A valine in one of the target's strands sits at the heart of this site, touched by both a strand and the helix of a 73-residue minibinder. The target is L-rhamnose 1-dehydrogenase (NADP(+)). All structures and binding effects here are computed, and experiments might show otherwise.

Target sequence: MTGLLDGKIALVTGGSSGIGRATALALAREGAKVVVADVQVKGGEETVRMIRDAGGEAIFVSTDVSKAVEVEAMVNKTKKVYGRLDCACNIAGIEGVTASTVDCTEENWDRTININLKGMWLCMKYEIPQMLKQGGGAIVNMASAAGLIGLQGFPAYCASKGGIIQL

Starting binder: GVEITQTVRRDKNGNEYVVYNIDDSPEGEDQSGTGAERERRRIRKFTRITAMLIKAKRNGKILTQAELERRAQ

This is the structural model for those sequences.
Amino acid sequence: MTGLLDGKIALVTGGSSGIGRATALALAREGAKVVVADVQVKGGEETVRMIRDAGGEAIFVSTDVSKAVEVEAMVNKTKKVYGRLDCACNIAGIEGVTASTVDCTEENWDRTININLKGMWLCMKYEIPQMLKQGGGAIVNMASAAGLIGLQGFPAYCASKGGIIQL
Amino acid sequence: GVEITQTVRRDKNGNEYVVYNIDDSPEGEDQSGTGAERERRRIRKFTRITAMLIKAKRNGKILTQAELERRAQ
């Protein structure tokens, strides 16, 4: 089936489940070839299988977005397999562990910030240069997961949201 | 509801990329059903909006704030 994104290459982080999986499937239904990136290998491979079963094209790349070398490798694999990167959906993230600001541990804080905020920055850091070499592209960042806004128990998550909006 | 910000950036050669930041909050959303049903509705809404934004950029269109809000429905 010919879709609006025929010939386009999409990268979706967090693509092993939830919103990321659904996004990868939706972009593939529009004709995009999709790179599914996640740390969850079985879930990511399942998303790829679902796309292929529907007649689309996809690959899985195991990627911890908090690690610069892995994010760089993710973008490089996208270029190697599909030759370009037209759109990137940066969805990977975690809520962290519920805690007040006072009770939030350094471990909870660091993990949440490193995945949500540092991870978002790293994805953009490597995605943008590739898009500019091609003449442009589009990035969609999931700045906030629904259901957590207004809750005081997610200080690192809320801080990461504020930072993402400023990137 | 869903709030979307759009930032268009250019390099010196006129090549541009757009960044959409999606801020999905439960305020103003349909709260009926189980937690799982609500999560499925949010997932469908987010993916529809994401596909629409990518389609709009592919067509070279810079959306107004009103257009972003309407399409976030």

Each mutant is compared with the parent sequence, the best binder so far, and its substitutions carry forward only where stated.

Q: The binder's Tyr20, in its second strand, pairs backbones with target Ile139 and Asn141 and rests on that valine, Val140. Is phenylalanine in its place good or bad for predicted binding?

A: Neither. Phenylalanine keeps these contacts, so the hydroxyl seems dispensable.

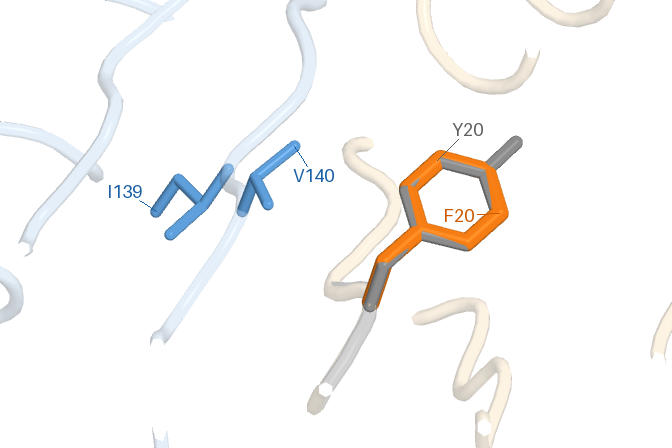
Phenylalanine (new, orange) in place of Tyr20 (old, gray), with target Ile139 and Val140 (blue). These views use one predicted model apiece and draw its polar contacts as dashes; the text goes by what most predictions agree on, which may be fewer bonds.

Q: On the binder's helix, Ile54 touches target Leu5, Leu27, Cys87 and Val140. Does tyrosine in its place enhance predicted affinity?

A: Yes, and Tyr54 is kept. It loses target Leu5 but reaches Cys89 and Ala138 and hydrogen-bonds to the Ala88 backbone, perhaps filling this hydrophobic patch better.

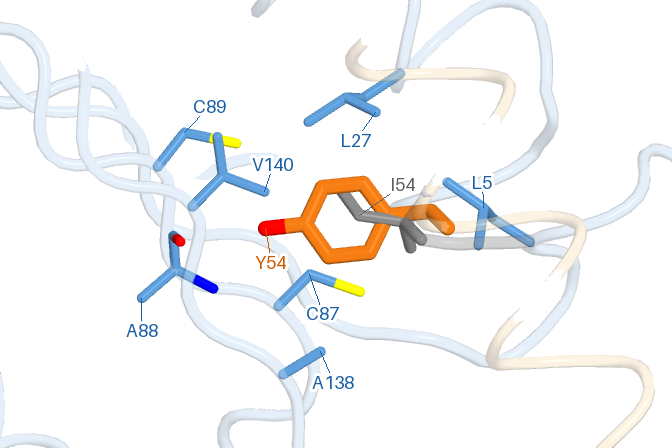
Tyrosine in place of Ile54, with target Leu27, Cys87, Ala88 and Cys89.

Q: The binder's strand residue Asp24 pairs backbones with target Ala146. Is glutamate in its place predicted to be affinity-enhancing, affinity-reducing or neutral?

A: Neutral. Glutamate touches target Ala146 and its backbone bonds to Ser144, apparently an even trade.

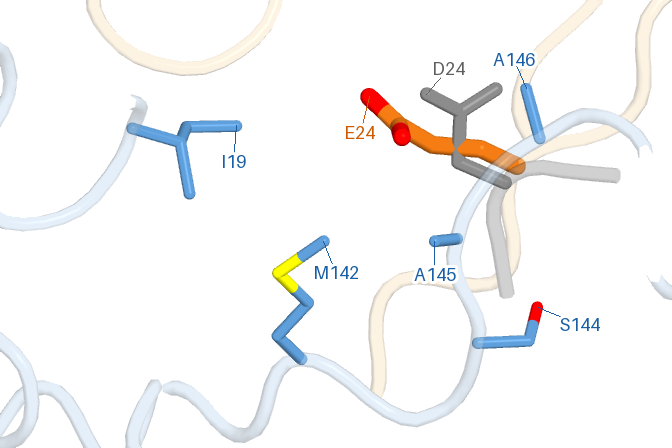
Glutamate in place of Asp24, with target Ser144 and Ala146.

Q: In the binder's strands, Arg9 hydrogen-bonds to the target's Leu167 backbone, Asp11 touches target Leu132, and Ser25 grazes target Ala146. Are glutamine, tryptophan and leucine in their respective places good or bad for modelled binding?

A: Bad. Gln9 has no stable partner, Trp11 stays on target Leu132, and Leu25 only brushes target Ile149. The lost hydrogen bond may matter, but the effects cannot be separated.

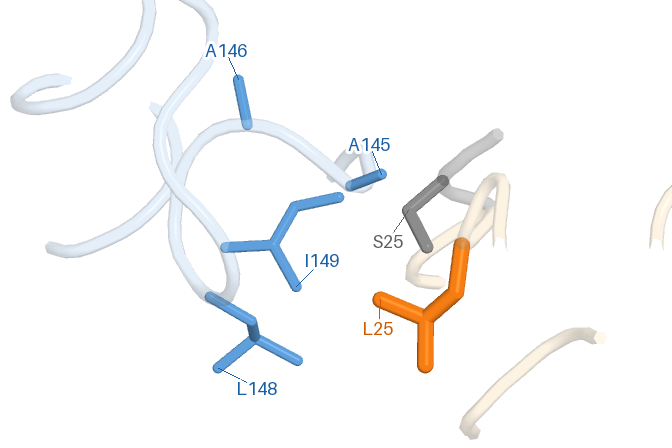
Leucine in place of Ser25, with target Ala146 and Ile149.

Q: Does histidine in place of Tyr20, the strand residue over target Val140, enhance predicted affinity?

A: No, it is greatly diminished, and no reliable binding arrangement emerges. A smaller, more polar ring probably suits this greasy surface poorly.

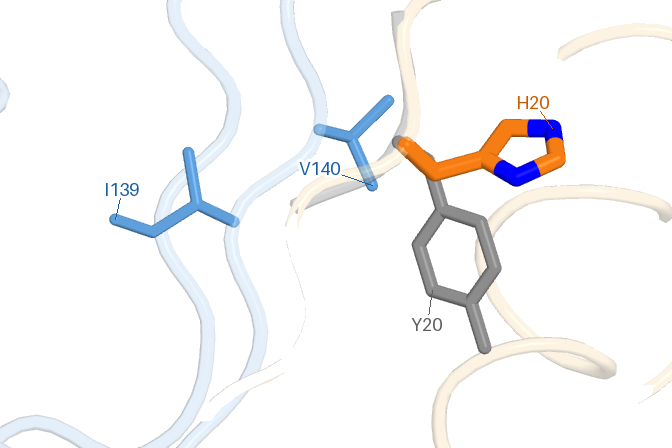
Histidine in place of Tyr20, with target Ile139 and Val140.

Q: The binder's strand residue Ile22 covers target Val140 and pairs backbones with Asn141, Ala143 and Ser144. How would you classify the predicted effect of serine in its place?

A: Strongly affinity-reducing. The binder cannot be placed with confidence, suggesting that this strand needs hydrophobic support for its pairing.

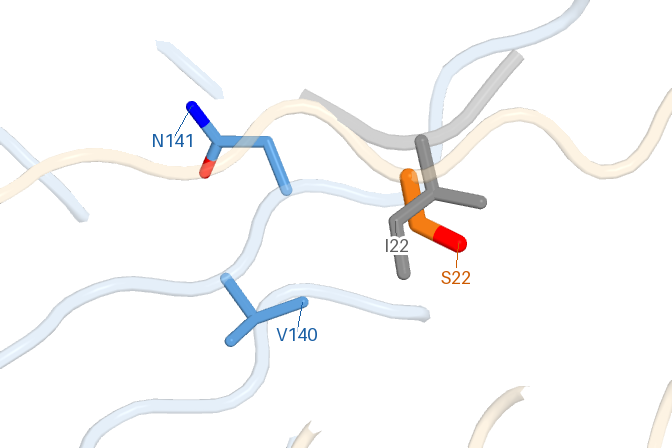
Serine in place of Ile22, with target Val140 and Asn141.

Q: Is leucine in place of the same Ile22, against target Val140, good or bad for predicted binding?

A: Neither. Packing and backbone bonds persist, presumably because leucine is similarly bulky and nonpolar.

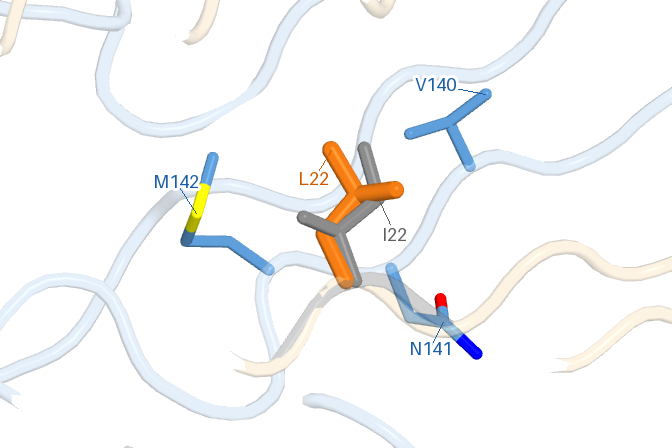
Leucine in place of Ile22, with target Val140, Asn141 and Met142.

Q: Ala51, on the binder's helix, has no lasting target contact. Does methionine in its place enhance computed affinity?

A: Yes, greatly, and Met51 joins the parent sequence. It reaches target Ala26, Leu27 and Glu30, although binder Thr47 loosens its packing. The long, flexible side chain probably fills a gap between the helices.

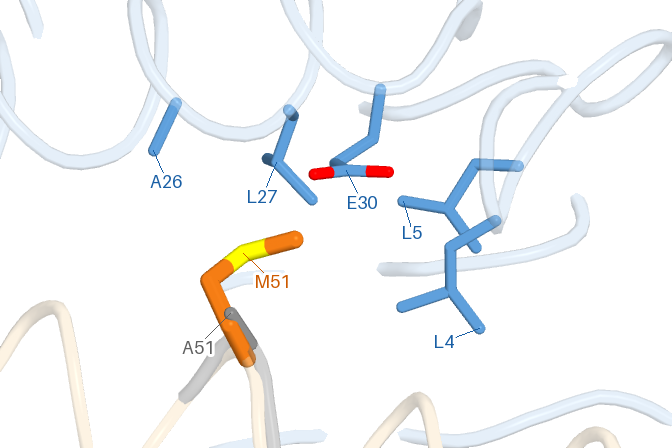
Methionine in place of Ala51, with target Ala26, Leu27 and Glu30.

Q: The binder's Asp24 now pairs backbones with target Ser144 and Ala146. In this setting, is glutamate in its place predicted to be enhancing, reducing or neutral?

A: Neutral again. That pairing goes, but contact with both residues survives and binder Ser25 meets target Ile149, which may compensate.

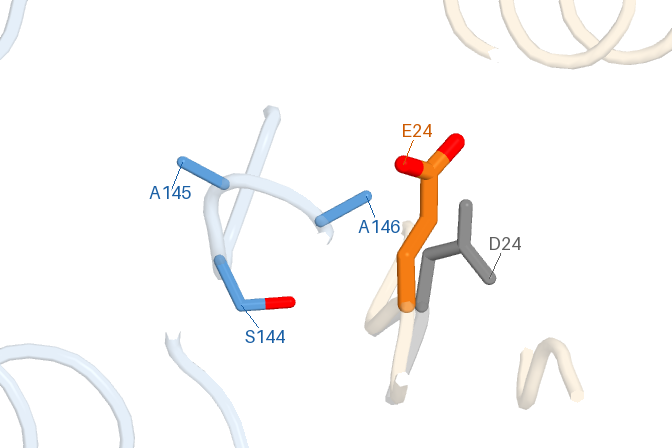
Glutamate in place of Asp24, with target Ser144, Ala145 and Ala146.

Q: In the binder's strand, Glu16 pairs with target Gly137 and Ile22 covers target Val140, while its helical Thr47 grazes target Ala22, Thr23 and Ala26. Are phenylalanine, threonine and valine in their respective places good or bad for predicted binding?

A: Very bad. Phe16 loses the pairing, Thr22 leaves target Val140 and hydrogen-bonds to the Asn141 backbone, and Val47 meets target Ala22. Polarity at position 22 is a plausible cause, given the serine mutant, but is not isolated here.

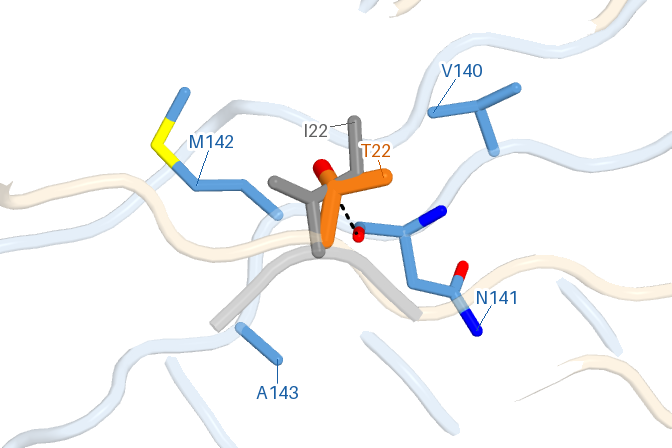
Threonine in place of Ile22, with target Val140 and Asn141.

Q: The binder's strand residue Asp23 forms a salt bridge with target Lys161 and touches Ile165. Does isoleucine in its place enhance predicted affinity?

A: No, it is comparable. Isoleucine lies against target Ser144, Ala145, Leu148 and Ile165, and this packing may offset the lost charge pair.

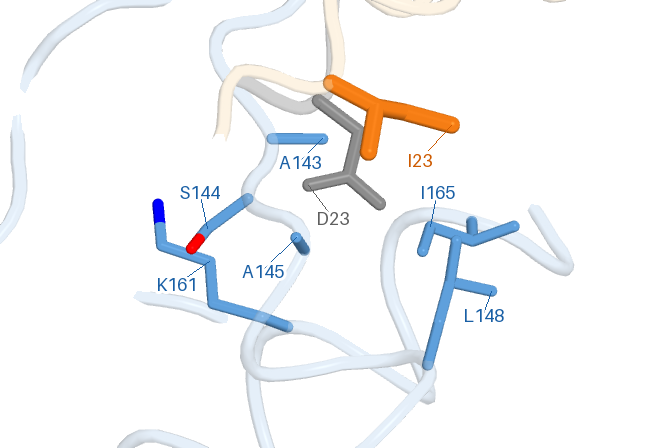
Isoleucine in place of Asp23, with target Leu148, Lys161 and Ile165.

Q: The binder's Tyr54 occupies the patch around target Leu27 and Cys87, bonding to the Ala88 backbone. How would you classify the predicted effect of restoring isoleucine?

A: Neutral. Isoleucine touches target Leu5, Leu27 and Cys87. With Met51 nearby, tyrosine's extra bulk may matter less.

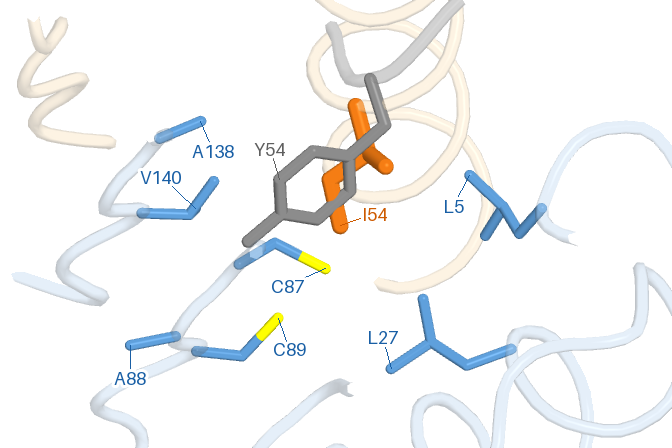
Isoleucine in place of Tyr54, with target Leu5, Leu27 and Cys87.

Q: Phe46, on the binder's helix, nestles against target Ile19, Ile91 and Met142. Is alanine in its place good or bad for modelled binding?

A: Very bad. The binder shifts, and alanine meets target Ala22 and Thr23 instead. A methyl group is probably too small to anchor the helix in that hydrophobic cluster.

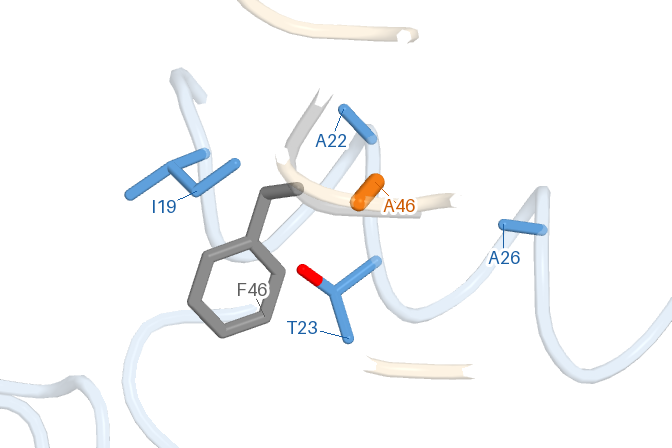
Alanine in place of Phe46, with the old binder overlaid on the new pose, near target Ile19, Ala22 and Thr23.

Q: Does leucine in place of Phe46, in the same cluster, enhance predicted affinity over the parent sequence?

A: No, it is comparable. Leucine retains target Ile19 and Met142, suggesting that nonpolar bulk suffices without a ring.

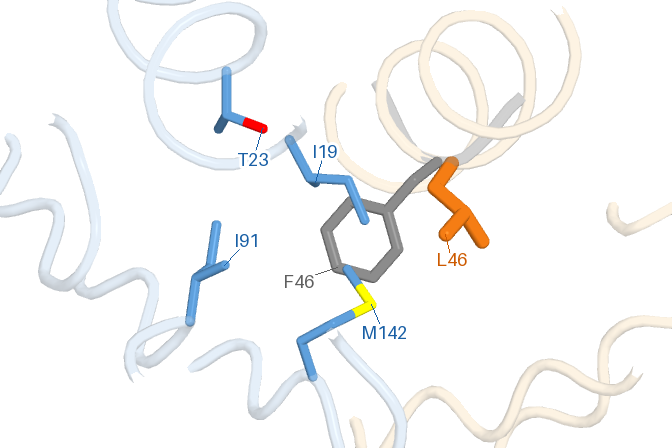
Leucine in place of Phe46, with target Ile19, Ile91 and Met142.

Q: The binder's Asp23 pairs with target Lys161, Tyr54 bonds to target Ala88, and helical Arg58 touches target Leu4. With isoleucines in place of Asp23 and Tyr54, and alanine in place of Arg58, is the predicted effect enhancing, reducing or neutral?

A: Affinity-enhancing, and all three are kept. Ile23 again reaches target Leu148 and its neighbors, Ile54 touches target Leu5, Leu27, Cys87 and Val140, and Ala58 only skims target Leu4 and Leu5. Each isoleucine is neutral alone, so the gain may come from Ala58 or from the combination.

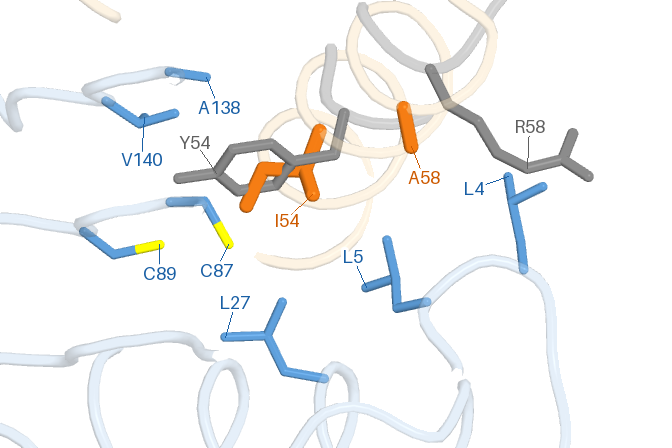
Isoleucine in place of Tyr54 and alanine in place of Arg58, with target Leu4, Leu5, Leu27 and Cys87.

Q: The binder's Phe46 now touches target Ile19 and Met142. Is leucine in its place good or bad for predicted binding here?

A: Good, and Leu46 is kept. It holds target Ile19, while binder Ile22 picks up target Met142 and binder Lys57 meets target Gly137. The contacts do not clearly explain why leucine helps only now.

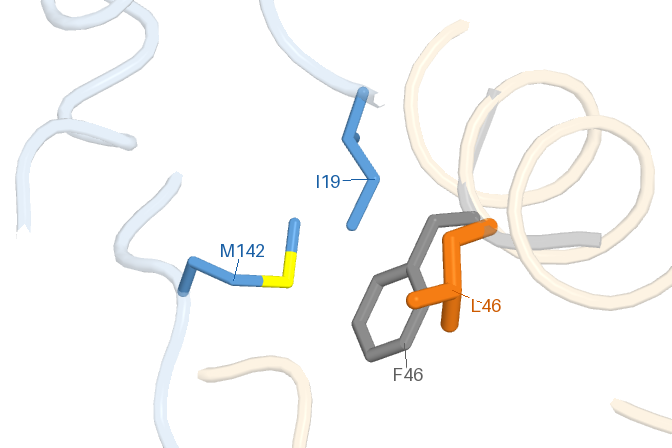
Leucine in place of Phe46, with target Ile19 and Met142.

Q: The binder's strand residue Asn15 touches Gly135 in a target loop. Does alanine in its place enhance predicted affinity?

A: No, it is comparable. Alanine keeps that contact and adds target Leu132, so the amide appears unnecessary.

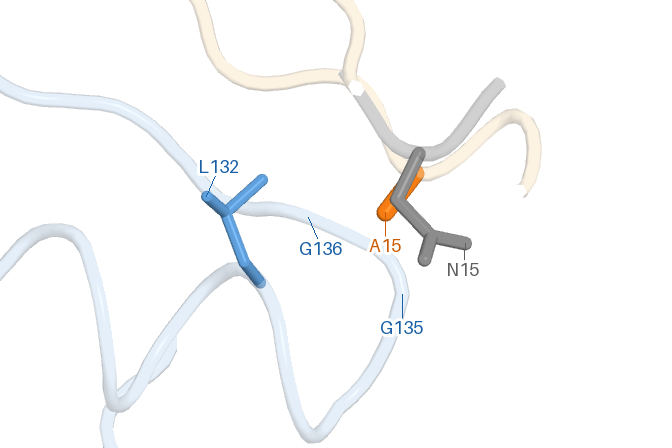
Alanine in place of Asn15, with target Leu132 and Gly135.

The best design overall differs from the start by Ile23, Leu46, Met51 and Ala58, and is predicted to bind far better.

Final binder: GVEITQTVRRDKNGNEYVVYNIIDSPEGEDQSGTGAERERRRIRKLTRITMMLIKAKANGKILTQAELERRAQ

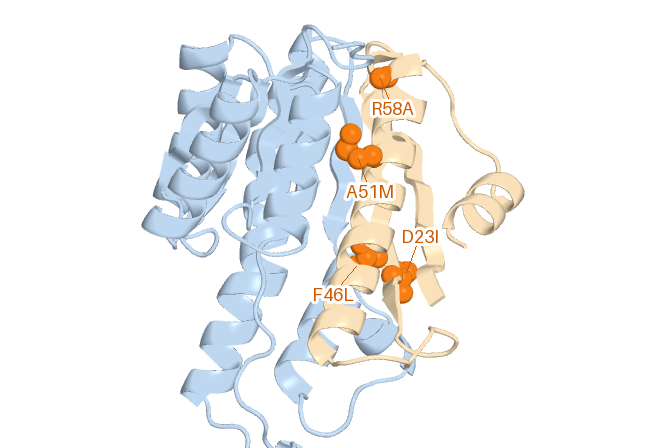
The final complex, with the target pale blue, the binder pale orange and side chains that differ from the start as orange spheres.

The predictions favor a binder strand that pairs along the target from Gly137 to Ala145 and covers Val140, with tyrosine or phenylalanine at binder position 20 and isoleucine or leucine at 22. Position 23 accepts either a salt-bridging aspartate or a nonpolar isoleucine.

On the binder's helix, they favor leucine or phenylalanine at 46 against target Ile19, methionine at 51 reaching the target's helix, and isoleucine or tyrosine at 54 beside target Leu27 and Cys87. The preference at 46 and 54 depends on the surrounding sequence. The choices to avoid are histidine at 20, a small polar side chain at 22, and alanine at 46 or 51.